Student: The binder covers a largely hydrophobic surface on a winged helix-turn-helix transcriptional regulator, made of helices and a neighbouring strand.

The target sequence is: MAATEGMNDKVRLFFEALSDQNRVRIIDVLLESESNVRKICAHFSMKQPSVSHHLAVLKKGGLVKTRKSGTKIFYSVNKKYVTSIMTYYFARFGFQVKEIEE

The starting 92-residue minibinder is: EEEEEEELEEILEELEEEEPSMLARMFNLYSRFAKKMELEPKDDAKFTLKQLKRFKEIMSKAFGKLGEDSKGEETFMEVLDKKIEELEEEEA

In silico complex, binder last:
């Protein structure tokens, strides 16, 4: 009960983070390689405060994680978390998600 | 039996109103980084044939609205079609 309710909140935040087309596009860029705010701004015609806001929403939703290297902050897709949300959500419909490793 | 069917119907009703596009987006996202993945029916899944066909229709519309490539949709639909075929054979 309690664990299921906590996961439902996580699923809600996850979906809210994906509800904006610009955030989906940012995710597409990050799936190709990790990046920082400057490179994301250059890839899109977006101002840096807007990109930073979107990244914060994505991080709150669990879709991205950060790594510091010196003074730079790199963003990447949190694939383990995405997988856990997928596994949880599809179990409601009677399916399980299996990754096939090499 | 009937109670499990009612729970699944409630879930499917939510999908029609709230989340088909979100579910399609989530599956498309997952399919882009999973090297090889399987979305398999659980051994104890208890869908009726009507529920699976309705779910297939809902998701087909959701993927169509996204206008994205069809690889994630194709994989998703193959899973549903296999389960639908399985249930049709059991009823035959």
């Amino acid at each position: 009960m309690a664990a299921t309710e906590g996961m439902n909140d996580k699923v809600r935040l996850f979906f809210e983070a994906l509800s904006d087309q610009n955030r989906v596009r940012i995710i597409d860029v990050l799936l190709e390689s990790e990046s920082n705010v400057r490179k994301i701004c250059a890839h899109f015609s977006m101002k840096q405060p807007s990109v930073s806001h979107h990244l914060a929403v994505l991080k709150k939703g669990g879709l991205v994680k950060t790594r510091k290297s010196g003074t730079k902050i790199f963003y990447s897709v949190n694939k383990k978390y995405v997988t856990s949300i997928m596994t949880y959500y599809f179990a409601r419909f009677g399916f399980q998600v299996k990754e096939i490793e090499e | 039996e009937e109670e499990e069917e009612e729970e699944l119907e409630e879930i499917l009703e939510e999908l029609e109103e709230e989340e088909p596009s979100m579910l399609a987006r989530m599956f498309n996202l997952y399919s882009r980084f999973a090297k090889k993945m399987e979305l398999e029916p659980k051994d104890d899944a208890k869908f009726t044939l009507k529920q699976l066909k309705r779910f297939k229709e809902i998701m087909s519309k959701a993927f169509g609205k996204l206008g994205e490539d069809s690889k994630g949709e194709e994989t998703f639909m193959e899973v549903l079609d296999k389960k639908i075929e399985e249930l049709e054979e059991e009823e035959a």

How do they meet?

Tutor: The binder's first helix lies against target Phe14, Phe15, Met86, Tyr89 and Phe90, while its strand pairs with the target's strand around Phe95. All structures and binding outcomes here are computer predictions, not measurements.

Student: Each edit changes the working design, the best binder so far. D44K replaces a loop aspartate with no lasting target contact. Is it predicted to bind more strongly or more weakly?

Tutor: Neither; it is about on par. Lys44 finds no steady partner either, which may be why reversing the charge matters little. Asp44 stays.

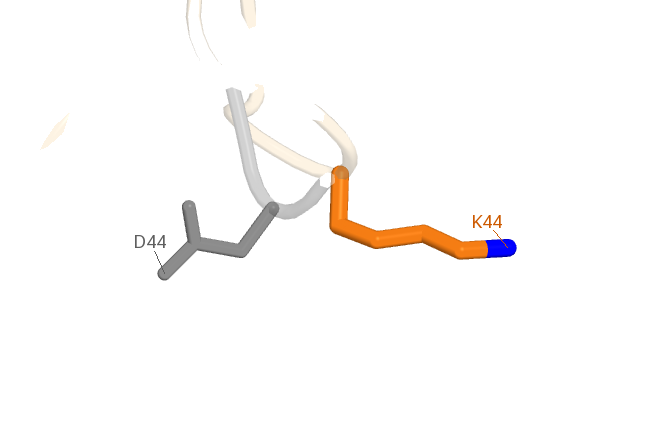
D44K, with the old binder overlaid on the new pose and the old side chain gray, the new orange; target residues, otherwise blue, are too distant to appear. These views use one predicted model apiece and draw its polar contacts as dashes; the text goes by what most predictions agree on, which may be fewer bonds.

Student: I11L, M22R and F47Y come together. In the first helix, Ile11 touches target Arg92 and Phe93, and Met22 touches target Phe15; loop residue Phe47 rests on target Phe93, Gly94 and Phe95. Characterise the predicted outcome.

Tutor: Improved binding, so this becomes the working design. Leu11 keeps target Phe93, Arg22 spans target Phe15 and Tyr89, and Tyr47 hydrogen-bonds to the backbone of target Phe93. Arginine suits aromatic rings and tyrosine adds a donor, so both may help, but no edit is isolated.

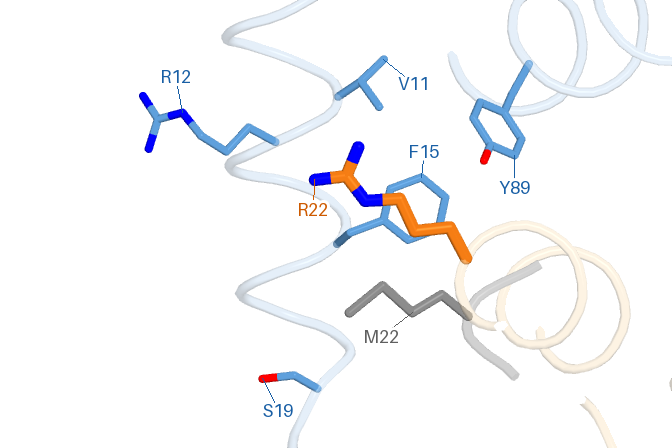
M22R with target Val11, Arg12, Phe15, Ser19 and Tyr89.

Student: Helical Leu23 sits against target Tyr89, Phe90 and Phe93. Weaker or stronger with L23F?

Tutor: Weaker, by prediction. Phe23 meets the same rings, but binder Arg22 loses target Tyr89 and binder Phe27 loses target Phe95. The extra bulk probably displaces its neighbours, and Leu23 stays.

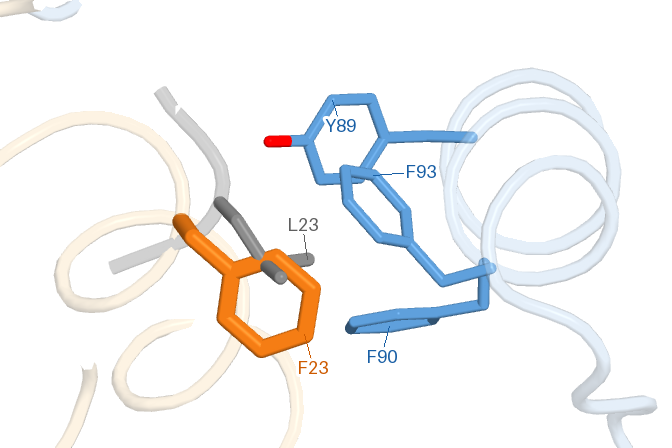
L23F with target Tyr89, Phe90 and Phe93.

Student: Take L29K, K42G and F76K. Helical Leu29 touches target Phe14 and Met86, strand residue Lys42 pairs with target Gly94 and lies along Phe95 and Gln96, and Phe76 in the third helix grazes target Phe95. Is this design expected to hold on as well?

Tutor: No, far less well, and it is dropped. No reliable placement emerges. Lysines at hydrophobic positions or a flexible glycine in the strand could each be responsible.

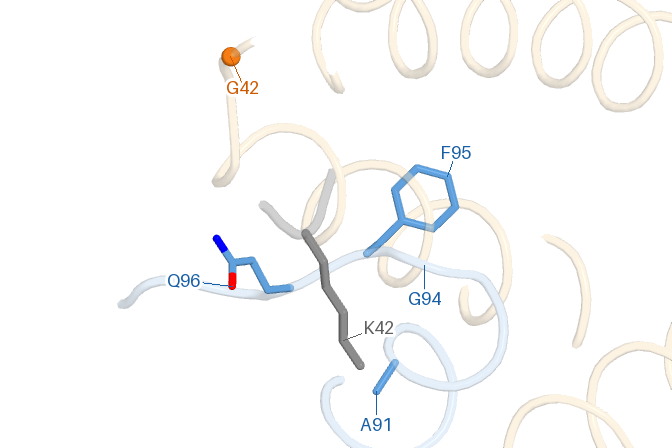
K42G, overlaid on the earlier design's pose, with target Ala91, Gly94, Phe95 and Gln96.

Student: Loop residue Glu38 makes a backbone hydrogen bond with target Lys98 and touches target Ile100. Does E38I tend to improve or spoil predicted binding?

Tutor: It spoils it badly, leaving no trustworthy pose. A branched, nonpolar residue may be ill suited to this entry to the strand. Glu38 stays.

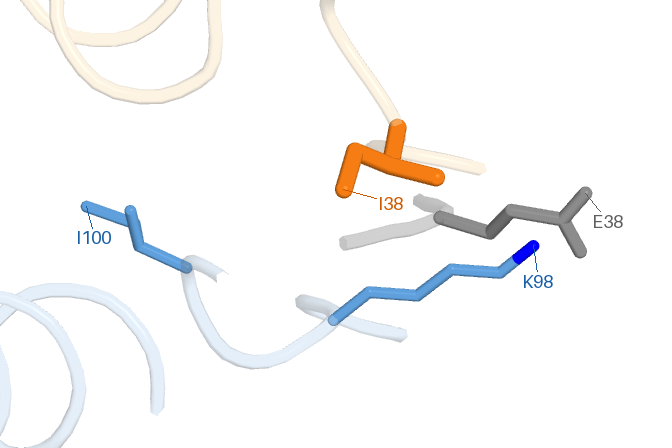
E38I with target Lys98 and Ile100.

Student: Consider E18M, Y30R and E40R. In the helix, Glu18 has no steady partner and Tyr30 touches target Phe90. In the strand, Glu40 hydrogen-bonds with target Gln96 and forms a salt bridge with target Lys98. Which way does predicted binding move?

Tutor: Sharply downward, with no dependable pose, so none is kept. Arg30 may bury a charge and Arg40 may repel target Lys98, though their effects cannot be separated.

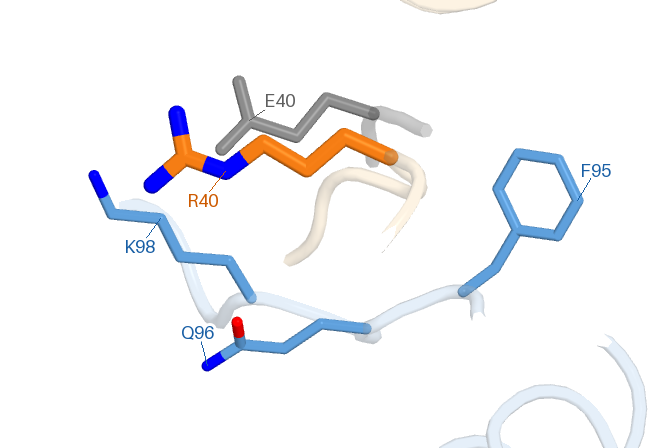
E40R with target Phe95, Gln96 and Lys98.

Student: Now R22H, R25Q and L39I. Arg22 spans target Phe15 and Tyr89, nearby Arg25 brushes target Phe15, Leu18 and Ser19, and strand residue Leu39 touches target Phe90 and Phe95. Is this stronger or weaker than the working design?

Tutor: It is predicted weaker and set aside. His22 keeps only target Phe15, Gln25 meets target Leu18, and Ile39 keeps leucine's partners. Binder Leu23 and Phe27 also lose contacts with the target's phenylalanines, a plausible cause that cannot be traced to one edit.

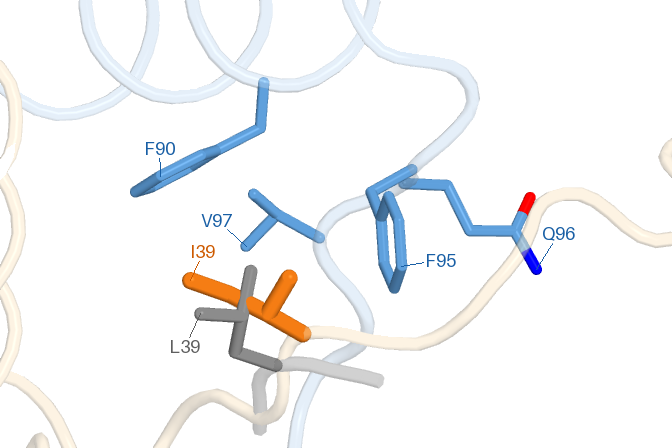
L39I with target Phe90, Phe95, Gln96 and Val97.

Student: K42Q replaces the lysine paired with target Gly94 and lying along Phe95 and Gln96. How would you characterise the prediction?

Tutor: Essentially unchanged binding. Gln42 keeps those contacts and adds a hydrogen bond to the backbone of target Phe95. Strand pairing probably matters more than the side chain's tip. Lys42 stays.

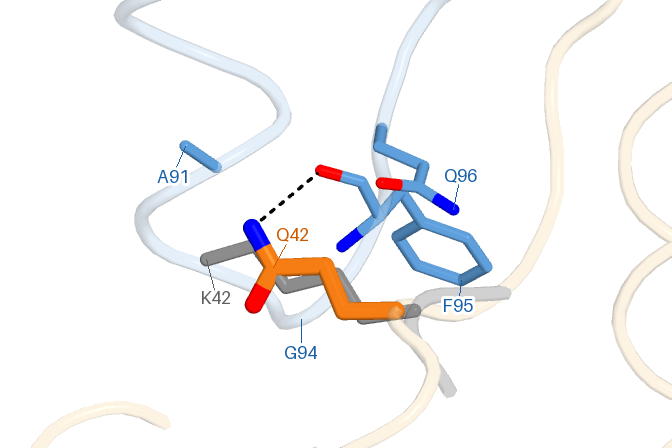
K42Q with target Ala91, Gly94, Phe95 and Gln96.

Student: Helical Glu14 forms a salt bridge with target Arg92. Weaker or stronger with E14S?

Tutor: Neither, as modelled. Ser14 has no steady contact, suggesting the bridge contributes little, as is common where water competes for charges. Glu14 stays.

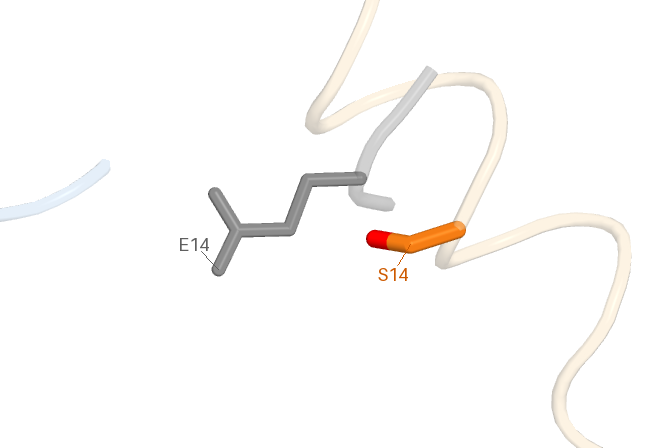
E14S, with the old binder overlaid on the new pose and no target residue near enough to draw.

Student: Helical Met26 nestles among target Phe14, Phe15, Met86, Tyr89 and Phe90. Does M26W hold on as well as before?

Tutor: No, predicted binding is far weaker, and the placement becomes uncertain. Flexible methionine probably fits a space that rigid, bulky tryptophan cannot. Met26 stays.

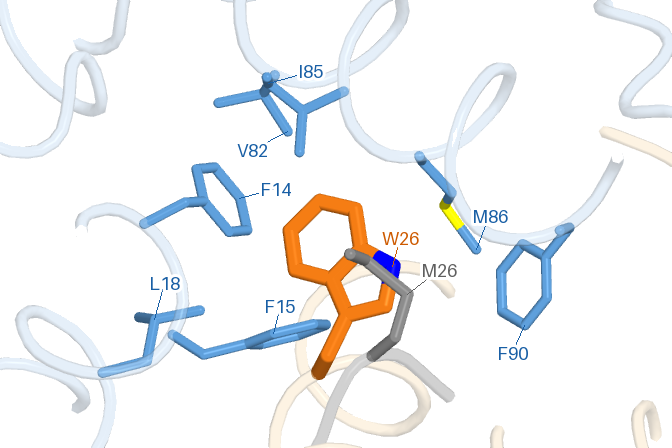
M26W with target residues including Phe14, Phe15, Met86 and Phe90.

Student: L23I changes the leucine against target Tyr89, Phe90 and Phe93. Does it improve or spoil binding?

Tutor: It is predicted to spoil it and is dropped. Ile23 makes no lasting contact, and binder Arg22 and Phe27 lose target Tyr89 and Phe95, respectively. Since phenylalanine also falls short, leucine's shape seems to matter beyond its hydrophobicity.

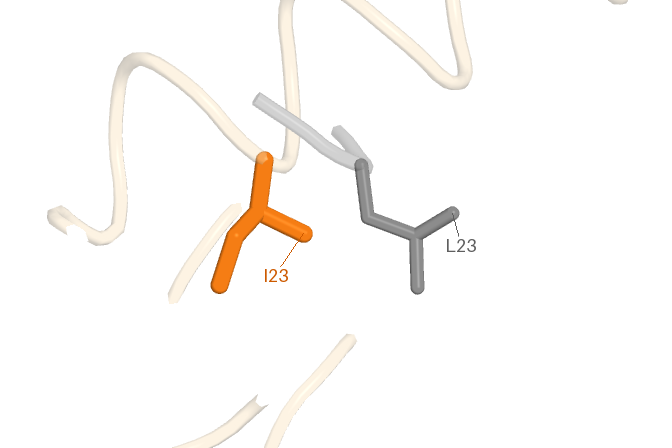
L23I, with the old binder overlaid on the new pose and no target residue within drawing range.

Student: Loop residue Glu68 has no steady target contact. Which direction does binding move with E68L?

Tutor: Far downward in the prediction, so Glu68 stays. Leu68 has no steady contact either, yet binder Arg22, Leu23 and Phe27 lose aromatic partners. Local contacts do not explain this.

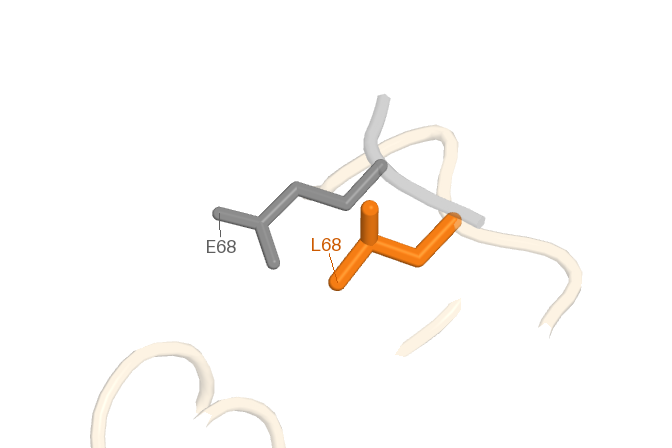
E68L, with the old binder overlaid on the new pose and no target residue close enough to show.

Student: Strand residue Pro41 only skims target Gly94, Phe95 and Gln96. Is P41L a stronger or weaker binder?

Tutor: Much stronger, by prediction, and it becomes the working design. Leu41 settles against target Gly94 and Phe95, although binder Glu40 loses some contacts. Leucine likely supplies hydrophobic surface while suiting a strand better than proline does.

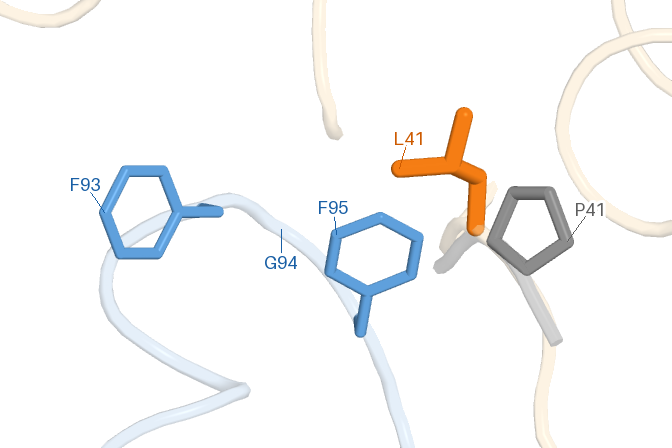
P41L with target Phe93, Gly94 and Phe95.

Student: Further along the strand, Asp43 has no stable partner. Characterise the outcome of D43L.

Tutor: Improved predicted binding, and the edit is carried forward. Leu43 lies against target Gly94 and Phe95, plausibly covering the ring better than a carboxylate can. The pose also shifts: binder Glu40 now pairs with target Lys98, binder Lys42 pairs with target Gln96, and binder Phe33 reaches target Val24. Some of the gain may come from that rearrangement.

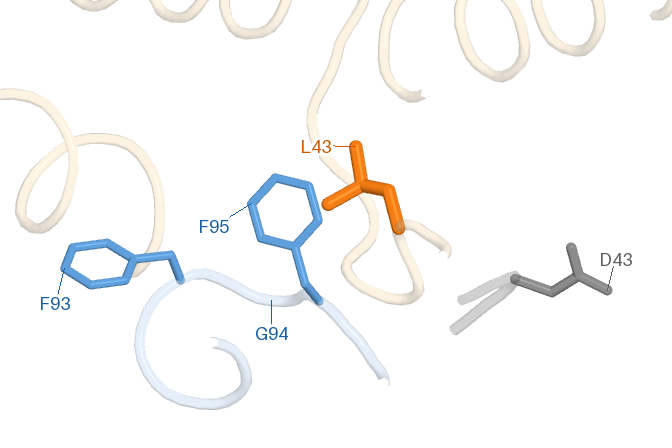
D43L, with the old binder overlaid on the new pose, beside target Phe93, Gly94 and Phe95.

Student: Helical Phe33 now touches target Val24, Ile27 and Leu31. Does F33V hold on as well?

Tutor: No, it is expected to hold far less well. Val33 meets target Leu31, Lys79 and Val82, and binder Leu23 loses its backbone hydrogen bond to target Tyr89. Valine seems too short to reach target Val24 and Ile27. Phe33 stays.

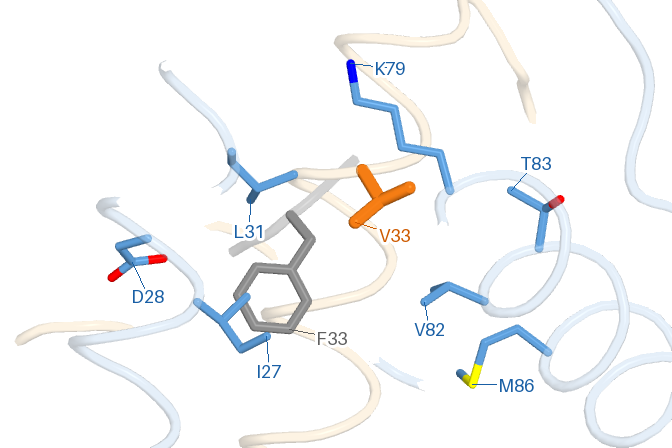
F33V with target residues including Ile27, Leu31, Lys79 and Val82.

Student: Glu38 now makes its backbone hydrogen bond with target Ile100. Does E38D tend to improve or spoil predicted binding?

Tutor: It seems to do neither. Asp38 keeps that bond and, unlike isoleucine in the earlier pose, remains acidic, which may explain the tolerance. Glu38 stays.

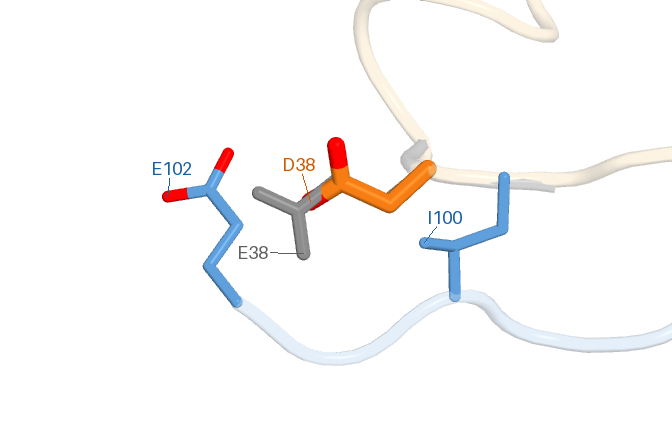
E38D with target Ile100 and Glu102.

Student: Take L23T, F33V and K42V. Leu23 touches target Tyr89, Phe90 and Phe93; Phe33 touches target Val24, Ile27 and Leu31; Lys42 pairs with and leans on target Gln96. Where does predicted binding go?

Tutor: Downward, so none is kept. Thr23 hydrogen-bonds to target Tyr89 but loses the phenylalanines, Val33 meets target Leu31 and Met86, and Val42 keeps only backbone pairing. Lost hydrophobic contact is a likely cause. The fall is smaller than with F33V alone, so the effects apparently do not simply accumulate.

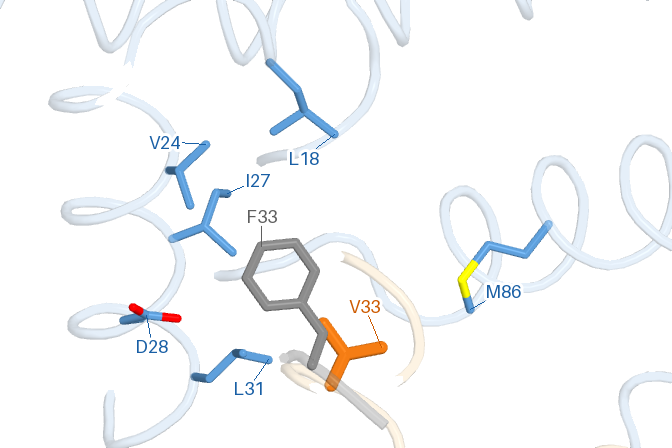
F33V in the combined design, with target residues including Val24, Ile27, Leu31 and Met86.

Student: Loop residue Ala45 touches target Gly94 and shares a backbone hydrogen bond with it. Weaker or stronger with A45L?

Tutor: Weaker, as computed. Leu45 makes the same contacts, so they do not account for the decline. Ala45 stays.

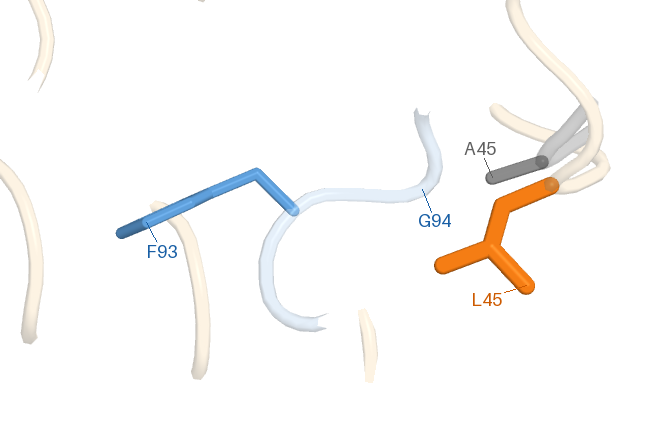
A45L with target Phe93 and Gly94.

Student: Lys71, in the third helix, has no lasting target contact. Does K71R hold on as well?

Tutor: Yes, about as well in the prediction. Arg71 keeps the charge and likewise finds no partner, which probably explains it. Lys71 stays.

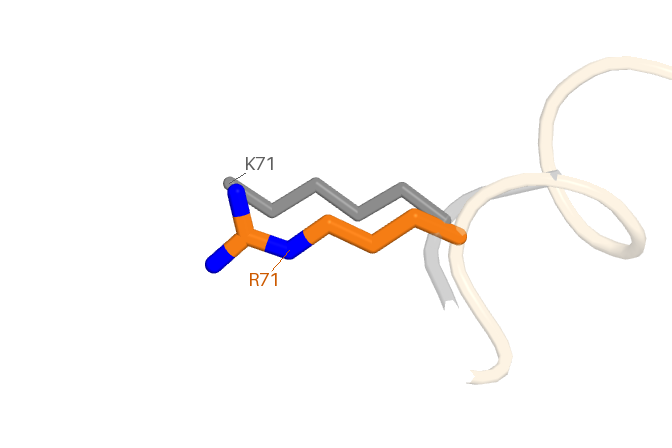
K71R, with no target residue near enough to draw.

Student: Which design is best overall?

Tutor: The one carrying I11L, M22R, F47Y, P41L and D43L, predicted to bind far better than the start.

Its sequence is: EEEEEEELEELLEELEEEEPSRLARMFNLYSRFAKKMELELKLDAKYTLKQLKRFKEIMSKAFGKLGEDSKGEETFMEVLDKKIEELEEEEA

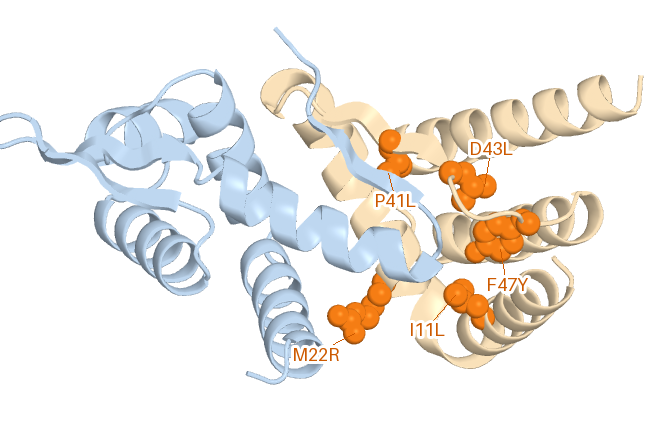
The final complex, with the target pale blue, the binder pale orange and side chains that differ from the start as orange spheres.

Student: What does this target want from a binder?

Tutor: The predictions favor closely fitted hydrophobic side chains along the binder's first helix: Leu23 against target Tyr89, Phe90 and Phe93, flexible Met26 among target Phe14, Phe15 and Met86, and large, aromatic Phe33 reaching target Val24, Ile27 and Leu31. They also favor a backbone-paired strand with Leu41 and Leu43 around target Phe95. Binder Leu11, Arg22 and Tyr47 are supported only as a group.

They disfavor reshaping binder Leu23, enlarging Met26 or Ala45, shrinking Phe33, leaving proline at position 41, and making Glu38 or Glu68 hydrophobic. Charges at binder Leu29, Tyr30 or Phe76 also look risky, though that evidence comes only from combined edits.